Engineer: Which surface of the target does the binder cover?

Analyst: The target is a bacterial SnoaL-like domain-containing protein, and the binder, a nanobody, covers parts of several strands, nearby helices and loops, and the C-terminal tail. Every structure and binding effect here is computed, and none is measured.

Engineer: The target sequence is: MLTQEAIKELAIDWYKKLDVHVPMVEVLPLLADAELEMVFPEATVYGYAGFEGWFQRVIRIFFDEVHTVKSVESEISGDKATVKVVVQWEASVWNAPEPFSKRIKCDAFQTWEVKLNDAGKVIISKYIVDGLEYHEGSATL

The starting nanobody is: QVQLVESGGGLVQAGGSLRLSCAASGFNFIAITFYWYRQAPGKEREWVAAIKFSDGSTEYADSVKGRFTISRDNAKNTVYLQMNSLKPEDTAVYYCYVRTLFAYWGQGTQVTVSA

The predicted pose of the binder on its target:
Amino acid sequence: MLTQEAIKELAIDWYKKLDVHVPMVEVLPLLADAELEMVFPEATVYGYAGFEGWFQRVIRIFFDEVHTVKSVESEISGDKATVKVVVQWEASVWNAPEPFSKRIKCDAFQTWEVKLNDAGKVIISKYIVDGLEYHEGSATL
Amino acid sequence: QVQLVESGGGLVQAGGSLRLSCAASGFNFIAITFYWYRQAPGKEREWVAAIKFSDGSTEYADSVKGRFTISRDNAKNTVYLQMNSLKPEDTAVYYCYVRTLFAYWGQGTQVTVSA
């Protein structure tokens, strides 16, 4: 059954998996495949294949990631919901051969659509990064 | 193809005005906080202004407060910098900058303020 609590648990689980760079097999169960649409500020990707291309690029550039969920607000309609997420994202980048990495910190504002799959699990079918706002002191890269 | 293109620079006498434009393509424009930076000859690049995506709020460097105004037109995918009461020390190449997961700079537009 789709509930506020299940949606919040999904969000926490999702960001924990992103933080530790889990293998694809561990993150894909949280996502739709055929109907998945992910909208990033400079790219829109579709399905597992599209997500994999984006994920593999991100995990090769950014390390020591920390997502801190600030809010998860959802509007449930039957077995679907629209979810507003605010999450603080921290990550490091190293441009070899520089002697030190650089640290970034921002707030990400996101809108998701989630639904119940055939097994009764909550999955993300639309994932929109509405925008990023960098904190004072964040590296500009 | 992500691209930022500045325009509107030129030569102007002190006390005059210019309006710079930054056309953005390949971005989801409404999702982006935009920045203006400038670089004077022999100086490091410095921040000038920002306009946040989340609430449209604006921030300015102390050296330009009250003289410069940043704005955005989402229908035209364009960000503006209105520069009034220009001074010779405003002479610089002005850059449009965005930061997504990655950093993007425009090629810049020259502003020259003569005494």

Numbering is sequential along each chain, with no antibody scheme. What does Y104H in the binder's CDR3 do?

Analyst: Predicted binding is about the same, so the starting design stays. Histidine hydrogen-bonds to target E42 as tyrosine does, which may explain the tie. Binder F102 also gains contact with target F62, and binder A103 a backbone hydrogen bond with target L141, without a net benefit.

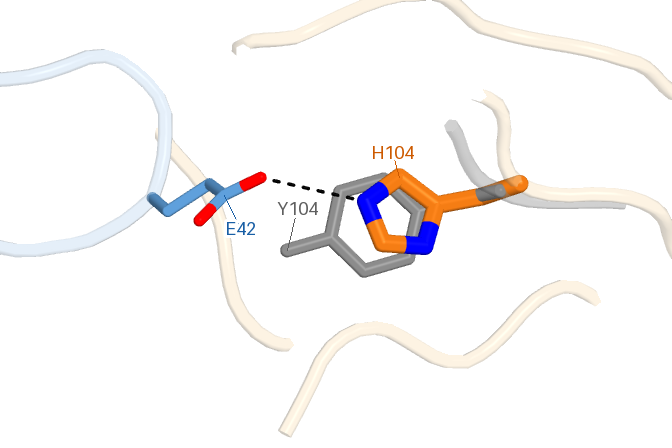
Y104H beside target E42, with the old side chain gray, the new one orange and the target blue. Dashes in these pictures mark polar contacts in a single prediction; a bond that most other predictions lack is treated as absent in the text.

Engineer: And F102D, in the same loop?

Analyst: It is predicted to weaken binding. The phenylalanine only grazes target E42 and R57, but with aspartate the binder cannot be placed reliably. A negative charge near E42 may be unwelcome, though there are no new contacts to check that against.

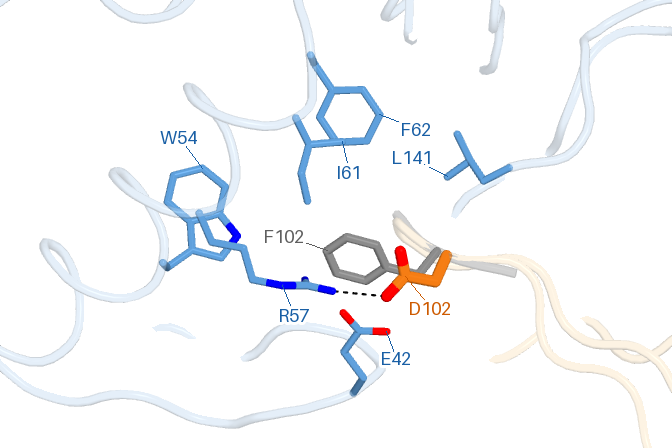
F102D with target E42, R57, I61 and F62.

Engineer: What about R99G, also in CDR3?

Analyst: That is a predicted loss. The arginine rests against target Y134, while the glycine design has no dependable bound structure. Removing the side chain probably costs that contact and may loosen the loop.

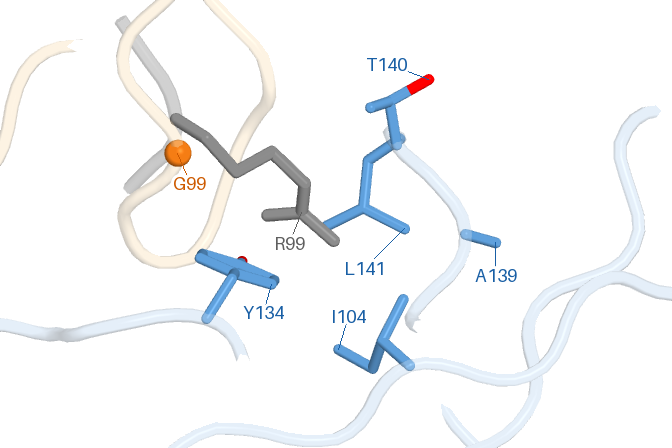
R99G with target Y134, A139, T140 and L141.

Engineer: Suppose F53W and S54F in CDR2 come together with R99S and L101I in CDR3.

Analyst: Predicted binding is essentially unchanged, and none is kept. Binder W53 adds a hydrogen bond to the backbone of target L132, while F54 gives up serine's hydrogen bonding to target E133. Binder S99 touches and hydrogen-bonds to target Y134, and I101 adds contact with target W54. Other contacts shift too, and binder Y104 loses its bond to target E42. Gains and losses may cancel, but this design cannot separate them.

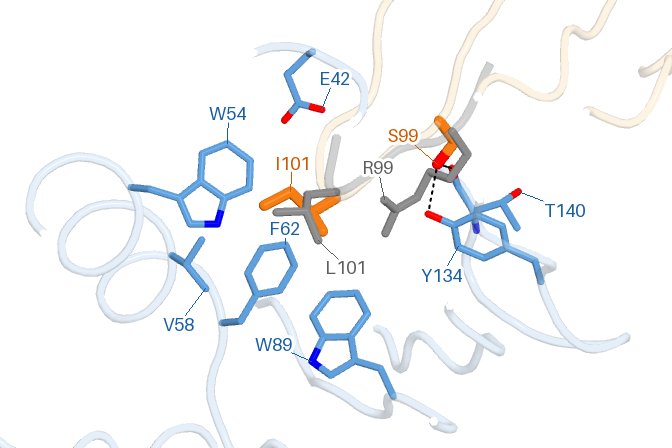
L101I and R99S with target W54, F62, W89 and Y134.

Engineer: What happens with L101M alone?

Analyst: It is predicted to strengthen binding, and this becomes the best design so far. Leucine touches target F62 and W89, and methionine reaches target W54 and V58 as well. Its longer, flexible side chain seems to fit this hydrophobic patch more fully. Elsewhere, binder Y97 meets target T140, binder F102 meets target F62, and binder R99 hydrogen-bonds to target S138.

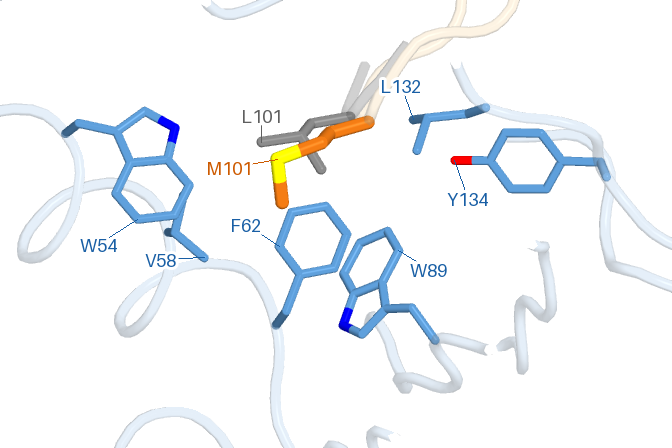
L101M with target W54, V58, F62 and W89.

Engineer: With M101 in place, what does S54R in CDR2 do?

Analyst: It brings a predicted gain and is carried forward. Serine hydrogen-bonds to target E133, whereas arginine forms a salt bridge with it and lies against target F109. A long side chain with a positive tip can serve both an aromatic and an acidic neighbor, which plausibly explains the gain. Binder F27 also picks up target E42, while binder Y97 loses its contact with target T140.

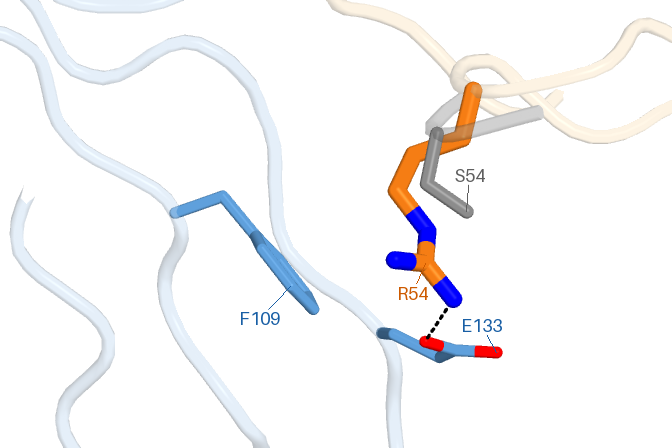
S54R with target F109 and E133.

Engineer: And F53W next to it, this time by itself?

Analyst: Predicted binding is stronger, so W53 joins R54 and M101. Both aromatic rings cover target F109, D130 and G131, but tryptophan adds hydrogen bonds to target E133 and the backbone of L132. Its ring has an NH donor that phenylalanine lacks, which probably suits this partly polar strand. Binder N28 also gains contact with target V39.

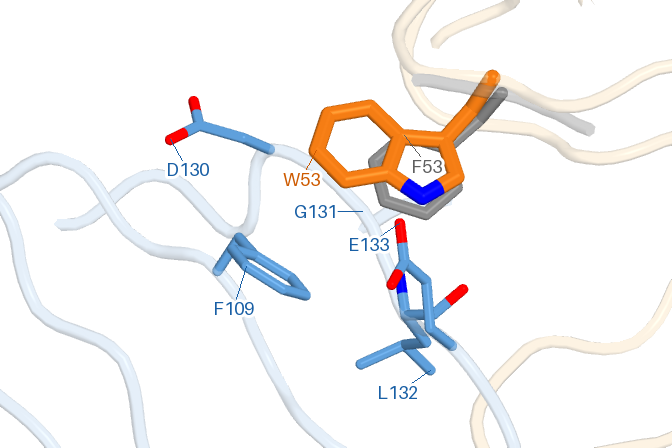
F53W with target F109, D130, G131, L132 and E133.

Engineer: How does T100D in CDR3 fare?

Analyst: It is a large predicted loss. Threonine sits against target P41 and E42, hydrogen-bonds to E42, and bonds through its backbone to target Y134. The aspartate design yields no trustworthy placement. A likely reason is repulsion, since a carboxylate replaces a hydroxyl right beside that glutamate.

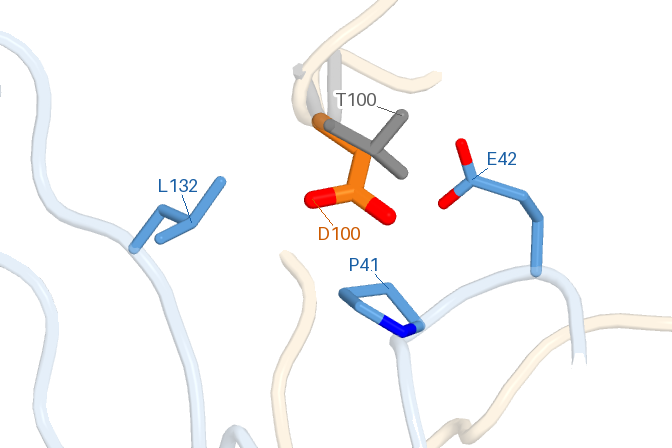
T100D, laid onto the earlier design's pose, with target P41, E42 and L132.

Engineer: What about I32V in CDR1?

Analyst: It is predicted to weaken binding greatly. Isoleucine reaches target P41, while valine, one carbon smaller, makes no lasting target contact. Binder V2 and F27 also lose target E42, and binder N28 loses target V39. That spread suggests the isoleucine helps seat this whole part of the binder.

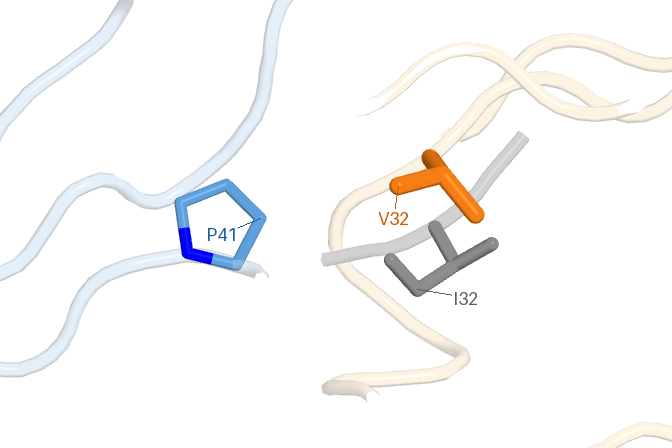
I32V beside target P41.

Engineer: Back in CDR2, what does R54E do?

Analyst: Predicted binding is weaker, so arginine stays. Its salt bridge with target E133 and contact with F109 disappear, and glutamate only skims target D130. Binder K52 pairs with E133 instead, but binder W53 loses its bond to the backbone of target L132. This acidic stretch appears to disfavor another negative charge.

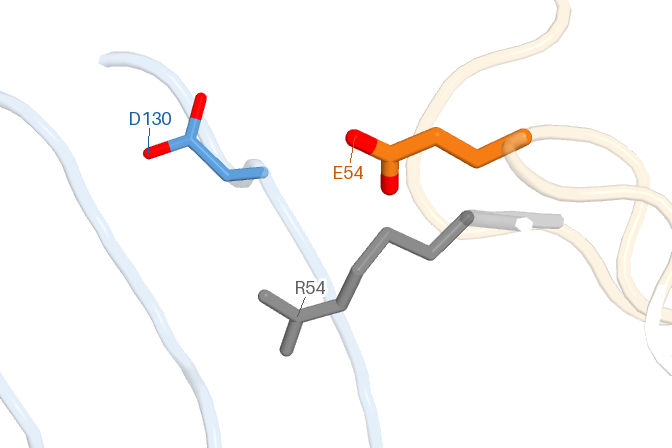
R54E near target D130, with the old binder laid onto the new pose.

Engineer: Take I30N and T33S in CDR1 together with A103V and Y104F in CDR3.

Analyst: The set is predicted to strengthen binding, and all four enter the best design so far. Binder V103 settles against target L141, which alanine hardly reaches, and binder F104 trades tyrosine's hydrogen bond to target E42 for packing against it. Binder residue 30 still only brushes target D130, and residue 33 still has no stable contact.

Elsewhere, binder N28 gains hydrogen bonds to target T44 and the backbone of F40, binder A31 meets target P41, and binder R99 loses its bond to target S138. A closer fit in either loop could be responsible, so no single mutation gets the credit.

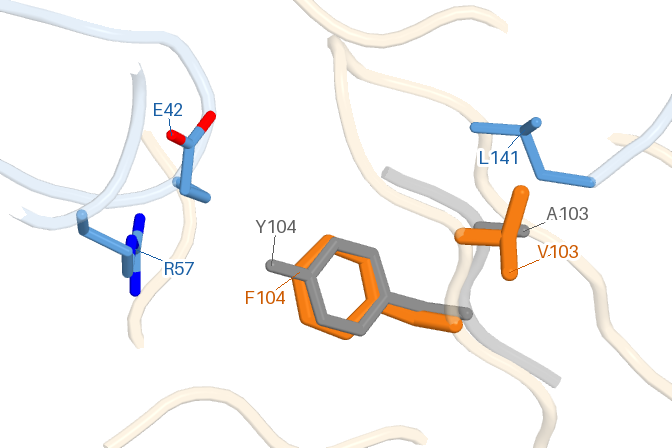
Y104F and A103V with target E42, R57 and L141.

Engineer: From there, what does F27T in CDR1 do?

Analyst: It gives a predicted loss. The phenylalanine ring lies against target E42, whereas threonine makes only glancing contact with target P41. The smaller side chain probably cannot span the gap.

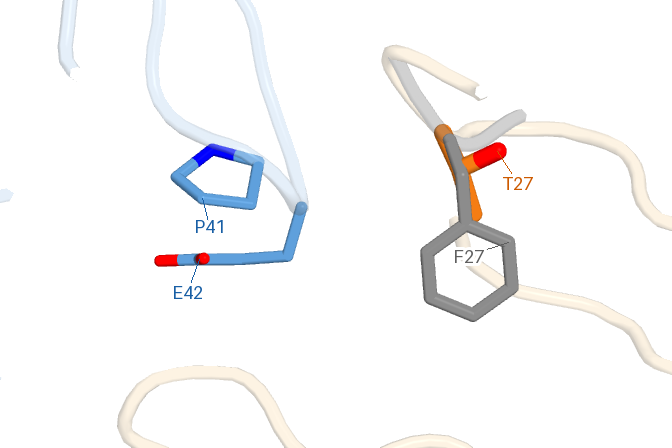
F27T with target P41 and E42.

Engineer: And M101I in CDR3?

Analyst: Predicted binding hardly moves, and methionine is retained. Isoleucine keeps target F62 and W89 but loses V58. That extra reach therefore seems dispensable in this design, and the patch accepts more than one hydrophobic shape.

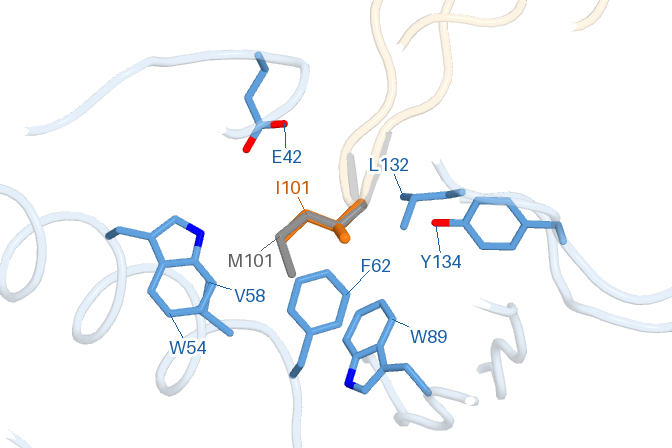
M101I with target W54, V58, F62 and W89.

Engineer: What about R54K in CDR2 combined with Y97F, F102Q and F104Y in CDR3?

Analyst: Predicted binding is much weaker, and the set is dropped. Binder K54 keeps the salt bridge with target E133 but loses F109. Binder F102 by now nestles among target E42, R57, I61 and F62, where glutamine makes only faint contacts. Binder Y104 restores a hydrogen bond to target E42, and binder residue 97 scarcely meets target T140 either way.

Binder T100 also stops packing against E42, although R99 and V103 gain contacts on the target's tail. Losing the ring at 102 is a plausible cause, but the mutations are not separated here.

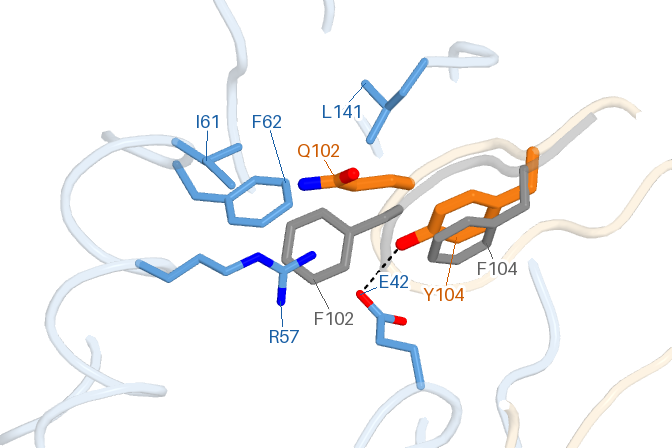
F102Q and F104Y with target E42, R57, I61, F62 and L141.

Engineer: What does F102G do on its own?

Analyst: It is predicted to weaken binding sharply. The ring's contacts with target E42, R57, I61 and F62 shrink to a light touch on E42. Binder T100 again loses its packing against E42, and a new contact between binder R99 and target T140 does not compensate. This supports a role for the ring, though glycine's flexibility may add to the cost.

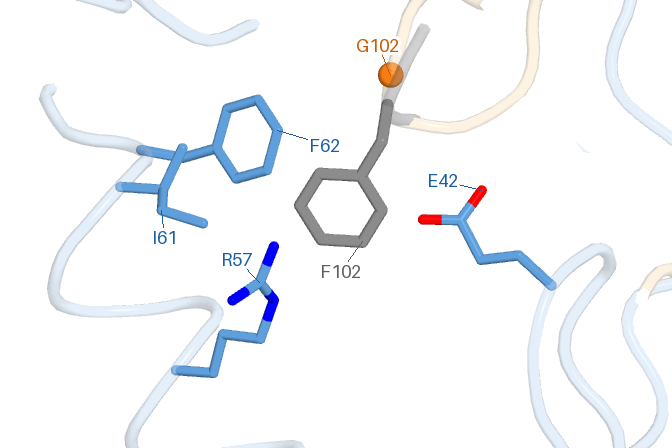
F102G with target E42, R57, I61 and F62.

Engineer: How about F27L in CDR1?

Analyst: That is a large predicted loss. Leucine only grazes target P41 and E42, where phenylalanine lies against E42, and V2 in the binder's framework loses E42 too. Hydrophobic character alone seems insufficient, so the flat ring may matter. The contacts do not clearly explain why leucine costs more than threonine.

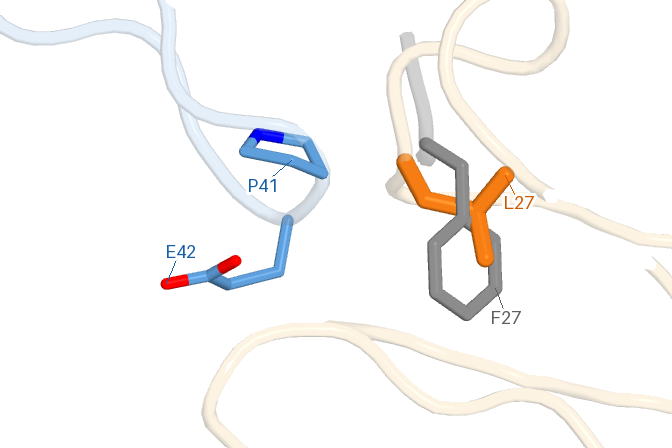
F27L with target P41 and E42.

Engineer: And T100Q in CDR3?

Analyst: Predicted binding is far weaker. Glutamine keeps the contact with target P41 and the backbone hydrogen bond to Y134, but loses threonine's packing and hydrogen bond with target E42. Binder F27 loses E42 as well, while binder R99 and V103 gain contacts on the target's tail. Since glutamine is neutral, charge cannot explain both losses at this position. Threonine's compact shape and hydroxyl probably matter.

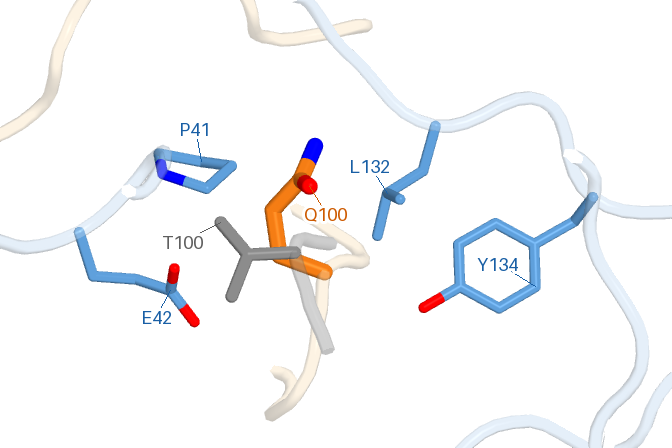
T100Q with target P41, E42, L132 and Y134.

Engineer: Which design is best overall?

Analyst: The one carrying I30N, T33S, F53W, S54R, L101M, A103V and Y104F. Its predicted binding is much stronger than the starting design's, and its interface is modelled with confidence.

Its sequence is: QVQLVESGGGLVQAGGSLRLSCAASGFNFNAISFYWYRQAPGKEREWVAAIKWRDGSTEYADSVKGRFTISRDNAKNTVYLQMNSLKPEDTAVYYCYVRTMFVFWGQGTQVTVSA

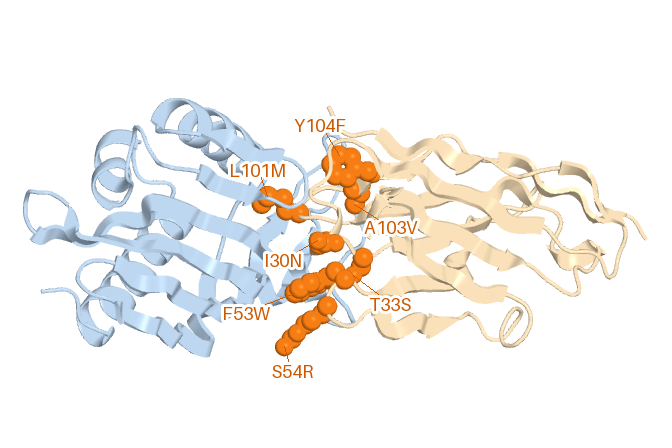
The whole final complex, with the target pale blue, the binder pale orange and the side chains that differ from the start as orange spheres.

Engineer: So what does this target want from a binder?

Analyst: The predictions favor a close fit around the target's P41 and E42 loop. On the binder, that means an aromatic ring at 27, isoleucine at 32 and threonine at 100, with N28 supplying hydrogen bonds alongside. For the patch around target F62 and W89, they favor methionine or isoleucine at binder position 101 and phenylalanine at 102. Along the target strand from D130 to E133, they favor tryptophan at binder position 53 and arginine at 54, combining packing with a hydrogen bond and a salt bridge. Binder R99 covers target Y134, while V103 and F104 are supported only as part of a group.

The predictions argue against acidic residues at binder positions 54, 100 and 102, all near target carboxylates, and against glycine at 99 or 102. They also disfavor seemingly mild swaps around the target's P41 and E42, where I32V, F27L and T100Q each bring a large predicted loss.